Reading a minibinder's interface with a tetratricopeptide repeat protein

The target is a tetratricopeptide repeat protein from Bacillota, or possibly one domain of it.

Target sequence: MSGKKDAAPKAVLSEAIEQLNLGIEGDKGAAKTAHKMLKEICSHDPGNYLAEAYLGSATALLGRDEIDPNKRFTLVLRGLKILDRVVSQHPENIEIRIARGSVCQNLPEFYFHRHSTAVEDFSYLASRYESDKNIFSQDLYWKVLYNLGLAYKQLGRTAESESAWQKLWSVTEDPNKYRGLLKQEGFKPISQPSGRQKFRRF

The binder is a helical miniprotein of 83 residues.

Starting design: SKEEKKLFLLKMIEALVEFFIKLIEEHKKKSGKNAEKLEKLKKAMVKIVKAAEKDIENVEEYNKKLIKVMEKILDIIDDDDDD

A model of the two together, with the target as the first chain:
């Protein structure tokens, strides 16, 4: 109980996020700790919508770790409910859109039907960066484009997937981890700069 | 394998509906709040799963409808627990 005394009632958001990240990487104890800390933060600070969004992520993560299929489904639904509410209330927040987009991207489509939500969130993020390159980092933009293309591909929207991934190719140069990931996906870029299509055939 | 996925999904939603019926029953033992609304939602779940059993070709559409009903059930249960 000693660690519990140290964290309660003054759970700190940055520490909860650290535990959440460890949980995402496979530490089930850290996932439970993150969920508990985020619940406490939201209880003491109901206006902390970032904490609420991360509580949604942590709740869905507990579902990933749950072996009982009924409890797994219920936990994921609770997490999605929180994320949908927070996005509805704060649709312009970058971190909240990343949180929901990432959770939705990693859910089985035939159960939850949420890959279209991942497209919505990542399309919004890509559009925001393209309108204002200071809104977040270039590295995050590349990640967003990669995930957007992947979400389109998973939905069978092949032309839109190829368009997103062609854009990612055009804003990167070798060596780049996202070009490596695109090659692993079998992506075939149009080798250009734009406007030279006649002698770049694929 | 698409037919196998549809059958698996049908079996999953049948089990989920039984589980949510138990959630409603447990909530009613703890609180009389919203019992009529929860009973209507229980009946909606049963109606959706019975439709899916008769029309497995569209089971994914029935699952989408079922998810919406289940979210409403959780909203009620979670709000009552906060009181």
């Amino acid at each position: 109980m000693s660690g519990k005394k140290d964290a309660a009632p003054k759970a700190v958001l940055s520490e909860a996020i650290e535990q959440l990240n460890l949980g995402i990487e496979g530490d089930k104890g850290a996932a439970k700790t993150a969920h508990k800390m985020l619940k406490e933060i939201c209880s003491h600070d109901p206006g902390n919508y970032l904490a609420e969004a991360y509580l949604g992520s942590a709740t869905a993560l507990l579902g990933r770790d749950e072996i009982d299929p009924n409890k797994r489904f219920t936990l994921v639904l609770r997490g999605l409910k929180i994320l949908d509410r927070v996005v509805s209330q704060h649709p312009e927040n970058i971190e909240i859109r990343i949180a929901r987009g990432s959770v939705c991207q990693n859910l089985p489509e035939f159960y939850f039907h949420r890959h279209s939500t991942a497209v919505e969130d990542f399309s919004y993020l890509a559009s925001r960066y393209e309108s204002d390159k200071n809104i977040f980092s270039q590295d995050l933009y590349w990640k967003v484009l990669y995930n957007l293309g992947l979400a389109y591909k998973q939905l069978g929207r092949t032309a839109e997937s190829e368009s997103a991934w062609q854009k990612l190719w055009s804003v990167t140069e070798d060596p780049n981890k996202y070009r490596g990931l695109l090659k692993q996906e079998g992506f075939k870029p149009i080798s250009q700069p734009s406007g030279r299509q006649k002698f770049r055939r694929f | 394998s698409k037919e196998e996925k549809k059958l698996f999904l049908l079996k999953m939603i049948e089990a989920l509906v039984e589980f949510f019926i138990k959630l409603i029953e447990e909530h009613k033992k703890k609180s009389g709040k919203n019992a009529e609304k929860l009973e209507k939602l229980k009946k909606a779940m049963v109606k959706i799963v019975k439709a899916a059993e008769k029309d497995i070709e569209n089971v994914e559409e029935y699952n989408k409808k079922l998810i919406k009903v289940m979210e409403k059930i959780l909203d009620i249960i979670d709000d009552d627990d906060d009181d």

The site takes in the target's helical residues N70, K71, F73, T74, L77, R78, K81, F110, Y111 and F112, along with H113 in a loop. The binder faces it with its first and third helices. Every structure and binding effect here is computed rather than measured. A script picks the substitutions, and each variant is built on the running best and compared with it.

1. True or false: changing the binder's L to W at position 74 would boost predicted affinity. Prediction: false; affinity drops sharply. In the third helix, leucine rests against the target's T74, L77 and R78. Tryptophan keeps T74 and L77 but loses R78. Elsewhere, despite some new contacts, the binder's L9 and N63 let go of target Y111, suggesting that the bulky ring shifts the whole fit. Leucine stays.

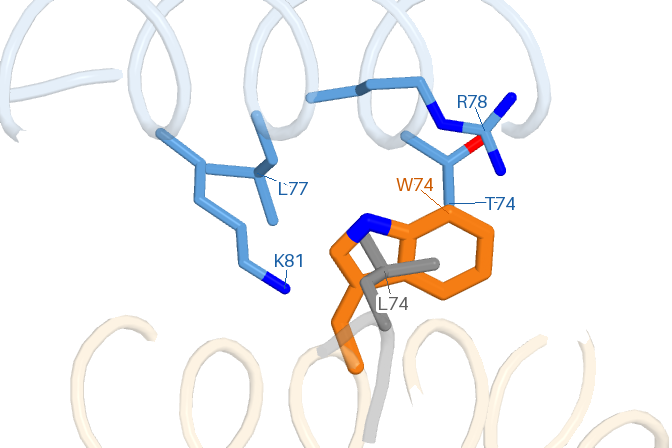
L to W at binder position 74 beside target T74, L77, R78 and K81, with the old side chain gray, the new one orange and target residues blue. These views use one predicted model apiece and draw its polar contacts as dashes; the text goes by what most predictions agree on, which may be fewer bonds.

2. What are F to W at position 8 and E to D at position 60 likely to do to binding? Prediction: likely diminish it. The larger ring at 8, in the binder's first helix, trades target Y111 for F110. In the third helix, the shorter acid at 60 only grazes target H113, which glutamate lies against. Either could be responsible, and neither is kept.

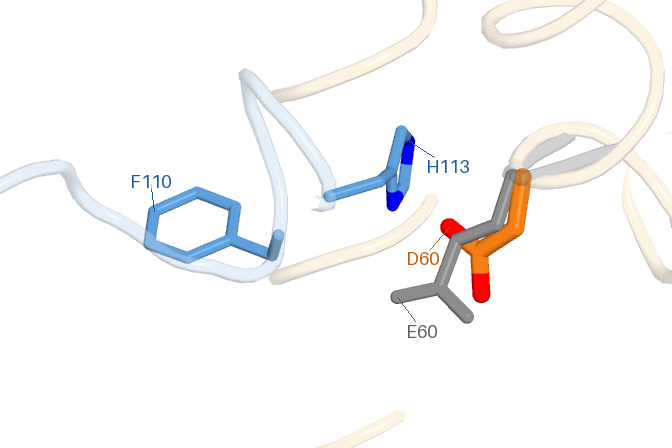
E to D at binder position 60, with target F110 and H113.

3. Is binding gained or reduced with F to L at position 8 and L to A at position 74? Prediction: greatly reduced. The binder's F8 normally meets target Y111, while its L74 covers target T74, L77 and R78. With both made smaller, the complex has no reliable modelled arrangement, so the new contacts cannot be read. Losing hydrophobic surface in both places is a plausible cause. The starting design stands.

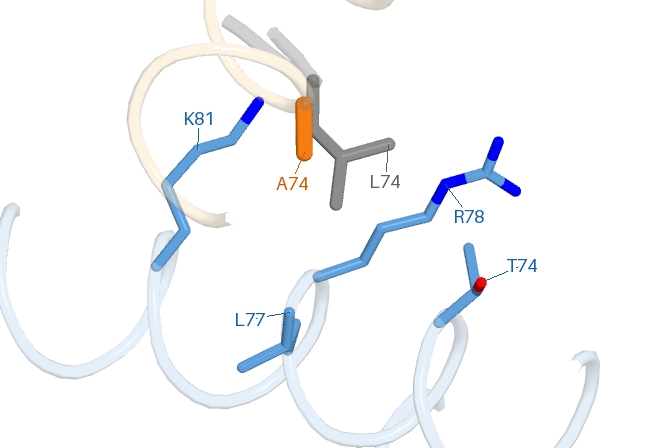
L to A at binder position 74, with target T74, L77, R78 and K81.

4. True or false: L to V at position 9 would raise predicted affinity. Prediction: false; affinity goes down. Leucine in the first helix sits against target Y111, whereas valine only brushes F110. New contacts elsewhere, including binder F8 with target F110, do not make up for it. Valine probably lacks the reach, and it is also less comfortable in a helix. Leucine is retained.

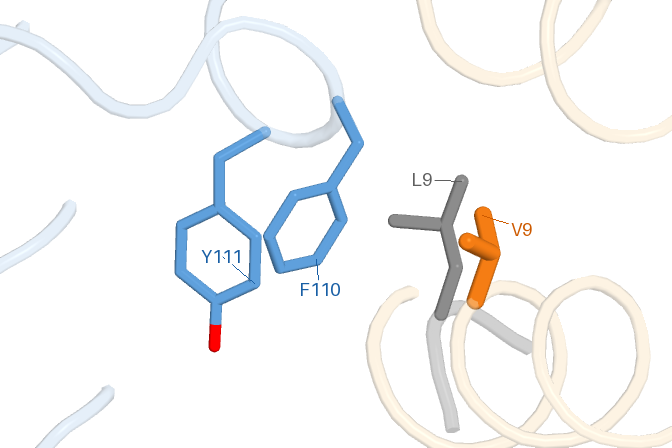
L to V at binder position 9, with target F110 and Y111.

5. What are E to Q at position 71 and D to S at position 78 likely to do to binding? Prediction: likely weaken it. Both sit in the third helix. Glutamine removes a negative charge near the target's D84 and settles against its L77. Serine, however, gives up aspartate's salt bridges to target R78 and K81. That loss may outweigh any relief from repulsion, though the effects are not separated here. Both are dropped.

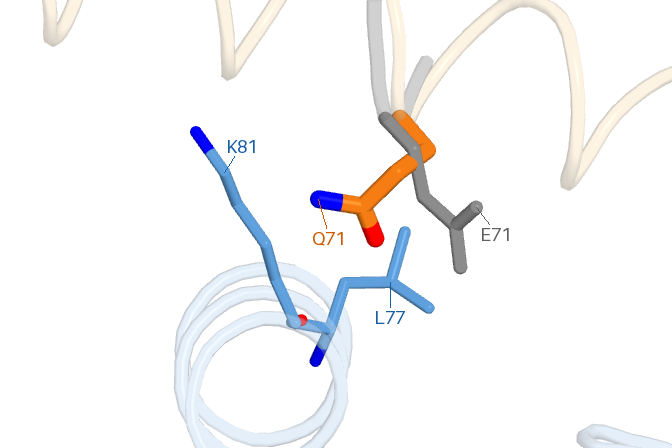
E to Q at binder position 71, with target L77 and K81.

6. Is binding gained or reduced with F to Y at position 19 and E to Q at position 60? Prediction: gained. Tyrosine in the first helix preserves the ring's contact with target N70 and adds a hydroxyl, which may suit that polar neighbor. Glutamine keeps glutamate's contact with target H113 and also reaches F110, perhaps because a neutral amide sits more easily beside a hydrophobic ring. Neither can take sole credit. Both substitutions enter the new running best.

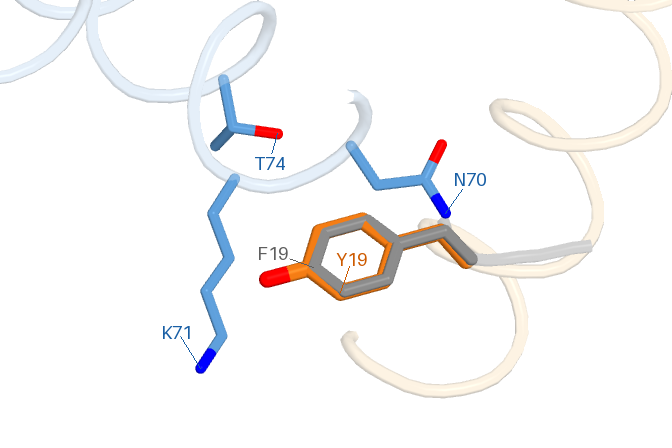
F to Y at binder position 19, with target N70, K71 and T74.

7. True or false: F to D at position 20 would boost predicted affinity. Prediction: false; affinity falls steeply. Both side chains make only glancing contact with target T74, and binder Y19 even picks up target K71, so the contacts do not explain the drop. Replacing a large ring with a short acid may disturb the first helix or its packing within the binder. The variant is set aside.

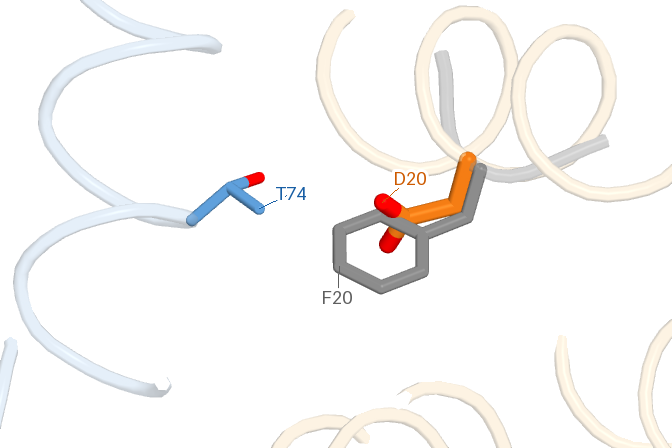
F to D at binder position 20, with target T74.

8. What's D to T at position 78 likely to do to binding? Prediction: likely diminish it. Aspartate forms salt bridges with the target's R78 and K81, while neutral threonine scarcely reaches either. With nothing else substituted, this is good evidence that the model favors a negative charge opposite this basic patch. Aspartate stays.

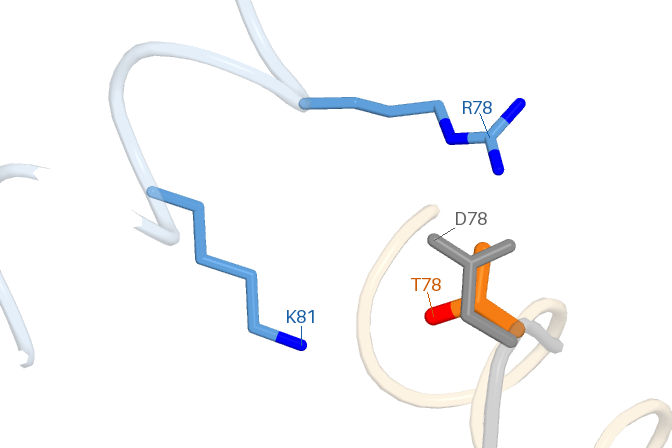
D to T at binder position 78, with target R78 and K81.

9. Is binding gained or reduced with F to E at position 20 and K to R at position 64? Prediction: reduced. Glutamate makes a hydrogen bond to target T74, which phenylalanine only skims, and binder Y19 again gains target K71. Arginine, in the third helix, lies against target H113 as lysine does. The contacts show no obvious loss, although removing the ring at 20 is a suspect, given variant 7. Neither substitution is kept.

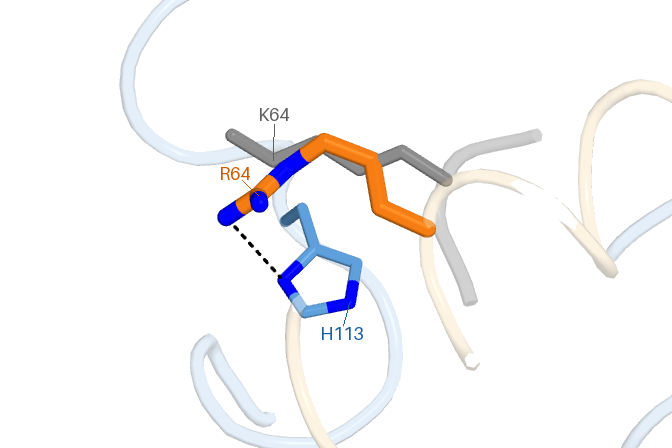
K to R at binder position 64, with target H113.

10. True or false: E to P at position 57 together with M to Q at position 70 would raise predicted affinity. Prediction: false; affinity stays about level. Position 57 is in a binder loop and has no consistent target contact either way. At 70, in the third helix, methionine leans on target L77, while glutamine only grazes F73 and L77. That looser contact either costs little or is offset by the proline. The running best is unchanged.

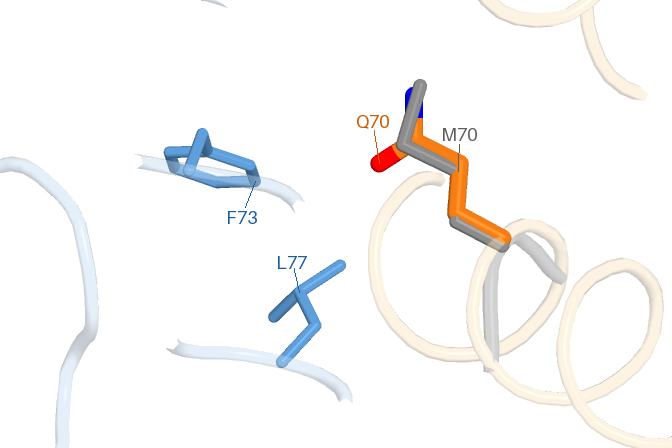
M to Q at binder position 70, with target F73 and L77.

11. What are A to E at position 15 and D to N at position 78 likely to do to binding? Prediction: likely diminish it a great deal. Position 15, in the first helix, hardly meets target N70 before or after. Asparagine at 78 still touches target R78, but without a charge it forms no salt bridge there or to K81. This fits variant 8, though the larger, charged residue at 15 may add to the cost. Both are discarded.

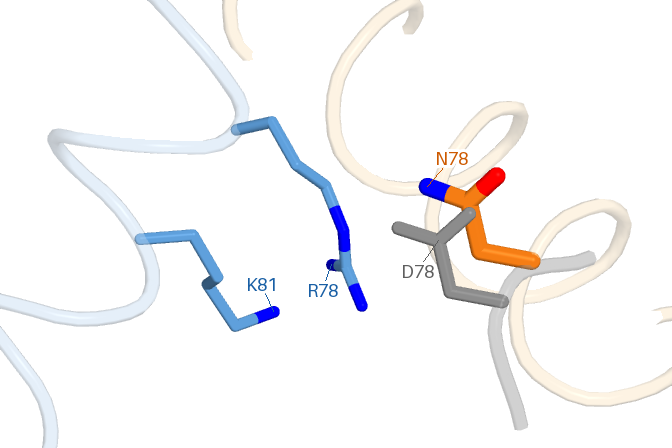
D to N at binder position 78, with target R78 and K81.

12. Is binding gained or reduced with Y to N at position 19? Prediction: reduced. Asparagine still contacts target N70, as tyrosine does, but binder L74 slips off target T74. A broad ring probably covers this spot and steadies the interface better than a small amide. Tyrosine remains.

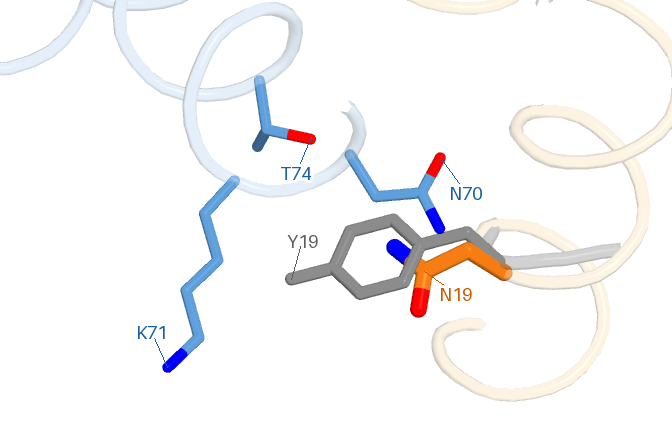
Y to N at binder position 19, with target N70, K71 and T74.

13. True or false: F to Y at position 20 would boost predicted affinity. Prediction: true; affinity goes up. Phenylalanine only skims target T74, whereas tyrosine both nestles against it and forms a hydrogen bond. Threonine offers a methyl group and a hydroxyl, so a ring with a polar tip suits it. Glutamate also hydrogen-bonds here in variant 9, which fares worse, suggesting that the ring matters too. This becomes the running best.

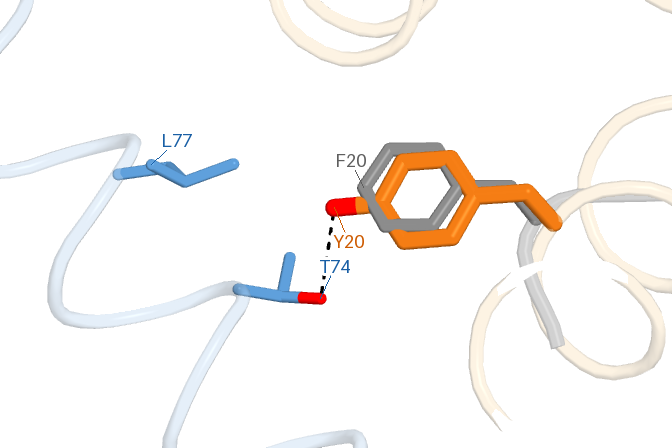
F to Y at binder position 20, with target T74 and L77.

14. What are L to Y at position 16 and K to T at position 64 likely to do to binding? Prediction: likely weaken it severely. Tyrosine in the first helix keeps leucine's contacts with target N70 and F73, but nearby binder M12 loses F73. Threonine is too short to keep lysine's close contact with target H113. Crowding at 16, lost reach at 64 or both could be the cause. Neither carries forward.

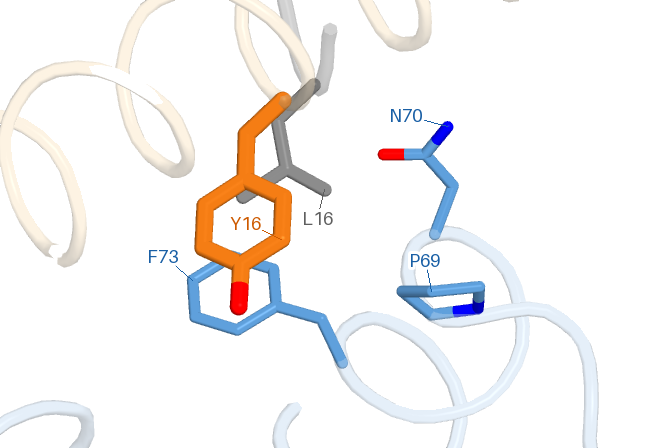
L to Y at binder position 16, with target P69, N70 and F73.

15. Is binding gained or reduced with K to L at position 6 and M to R at position 70? Prediction: reduced. Position 6, in the first helix, only brushes target F110 with either residue. Methionine at 70 now rests on target F73 and L77, and arginine makes little contact with them. Since glutamine's similarly loose contact is tolerated in variant 10, arginine's charge or the change at 6 may be the problem. The running best holds.

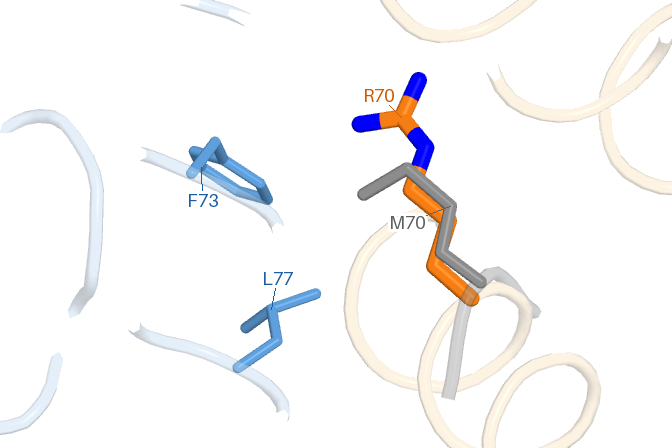
M to R at binder position 70, with target F73 and L77.

16. True or false: L to D at position 9 would raise predicted affinity. Prediction: false; affinity plunges. Leucine here spans target F110 and Y111, while aspartate keeps only F110. Binder K5, F8 and M12 also lose contact with target F110, Y111 and F73, respectively, despite gains along the third helix. Taken with the valine result, this suggests that the aromatic patch needs both greasiness and reach. Leucine stays.

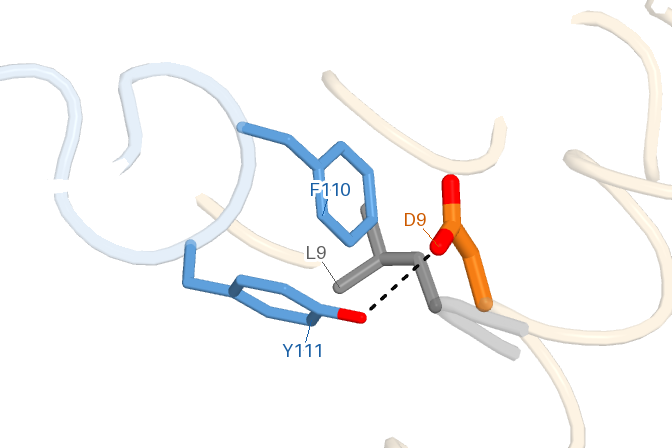
L to D at binder position 9, with target F110 and Y111.

17. What are K to Y at position 5 and D to E at position 78 likely to do to binding? Prediction: likely diminish it. Lysine in the first helix lies along target F110, but tyrosine finds no lasting partner. Glutamate keeps the salt bridge to target R78 and loses K81. Other contacts shuffle, with binder F8 moving from target Y111 to F110 and binder M12 leaving target F73. Side-chain length may matter at 78, but position 5 could equally be to blame. Neither is adopted.

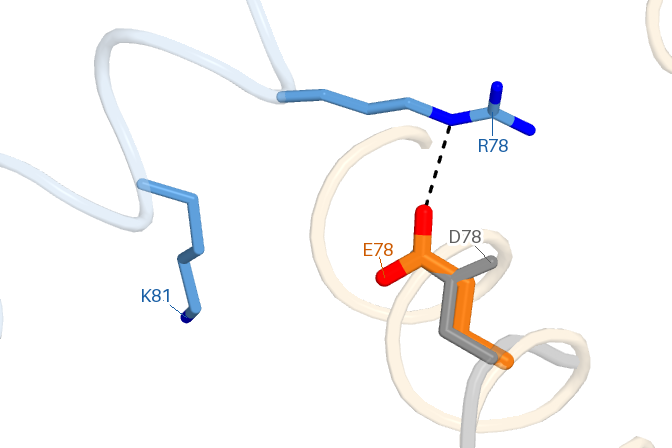
D to E at binder position 78, with target R78 and K81.

18. Is binding gained or reduced with Y to E at position 19 and N to S at position 63? Prediction: sharply reduced. Glutamate still meets target N70, but without a ring. In the third helix, asparagine hydrogen-bonds to target H113 and the backbone of Y111, while the shorter serine manages only H113. Both losses plausibly contribute, and neither substitution is kept.

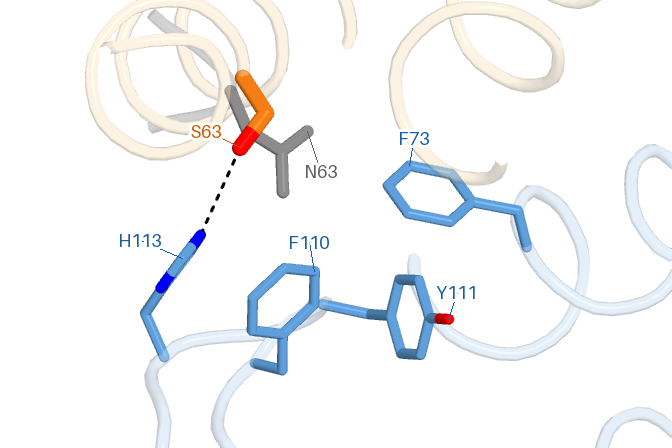
N to S at binder position 63, with target F73, F110, Y111 and H113.

The best design overall is variant 13, which carries F to Y at position 19, F to Y at position 20 and E to Q at position 60. It is predicted to bind far better than the starting design, with a confidently modelled interface.

Final design: SKEEKKLFLLKMIEALVEYYIKLIEEHKKKSGKNAEKLEKLKKAMVKIVKAAEKDIENVQEYNKKLIKVMEKILDIIDDDDDD

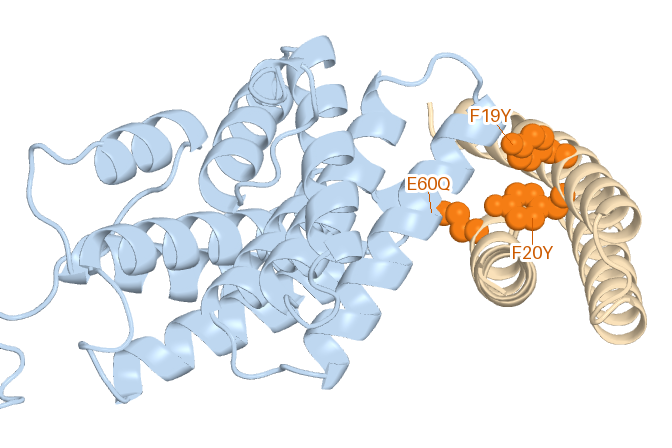
The whole final complex, with the target pale blue, the binder pale orange and the side chains that differ from the start as orange spheres.

So what does this target want? The predictions favor hydrophobic cover over its F73, F110 and Y111, supplied by the binder's F8, L9, M12, L16 and I67, with the clearest evidence for leucine at 9. They favor aromatic rings at binder positions 19 and 20, facing target N70 and T74, and especially tyrosine at 20, which combines packing with a hydrogen bond.

Along the binder's third helix, the favored design has a medium-sized leucine at 74 against target T74 and R78, and aspartate at 78 bridging target R78 and K81, with binder D75 also pairing with K81. Its M70 covers target F73 and L77, though that position may be more forgiving. Binder Q60, N63 and K64 gather around target H113, with N63 also bonding to the Y111 backbone; support for these residues comes only from paired substitutions.

The predictions argue against shortening or charging binder position 9, removing the rings at 19 or 20, forcing tryptophan into 74 and neutralizing 78. They favor keeping the existing hydrophobic fit and salt bridges while adding a polar group where the target offers a partner.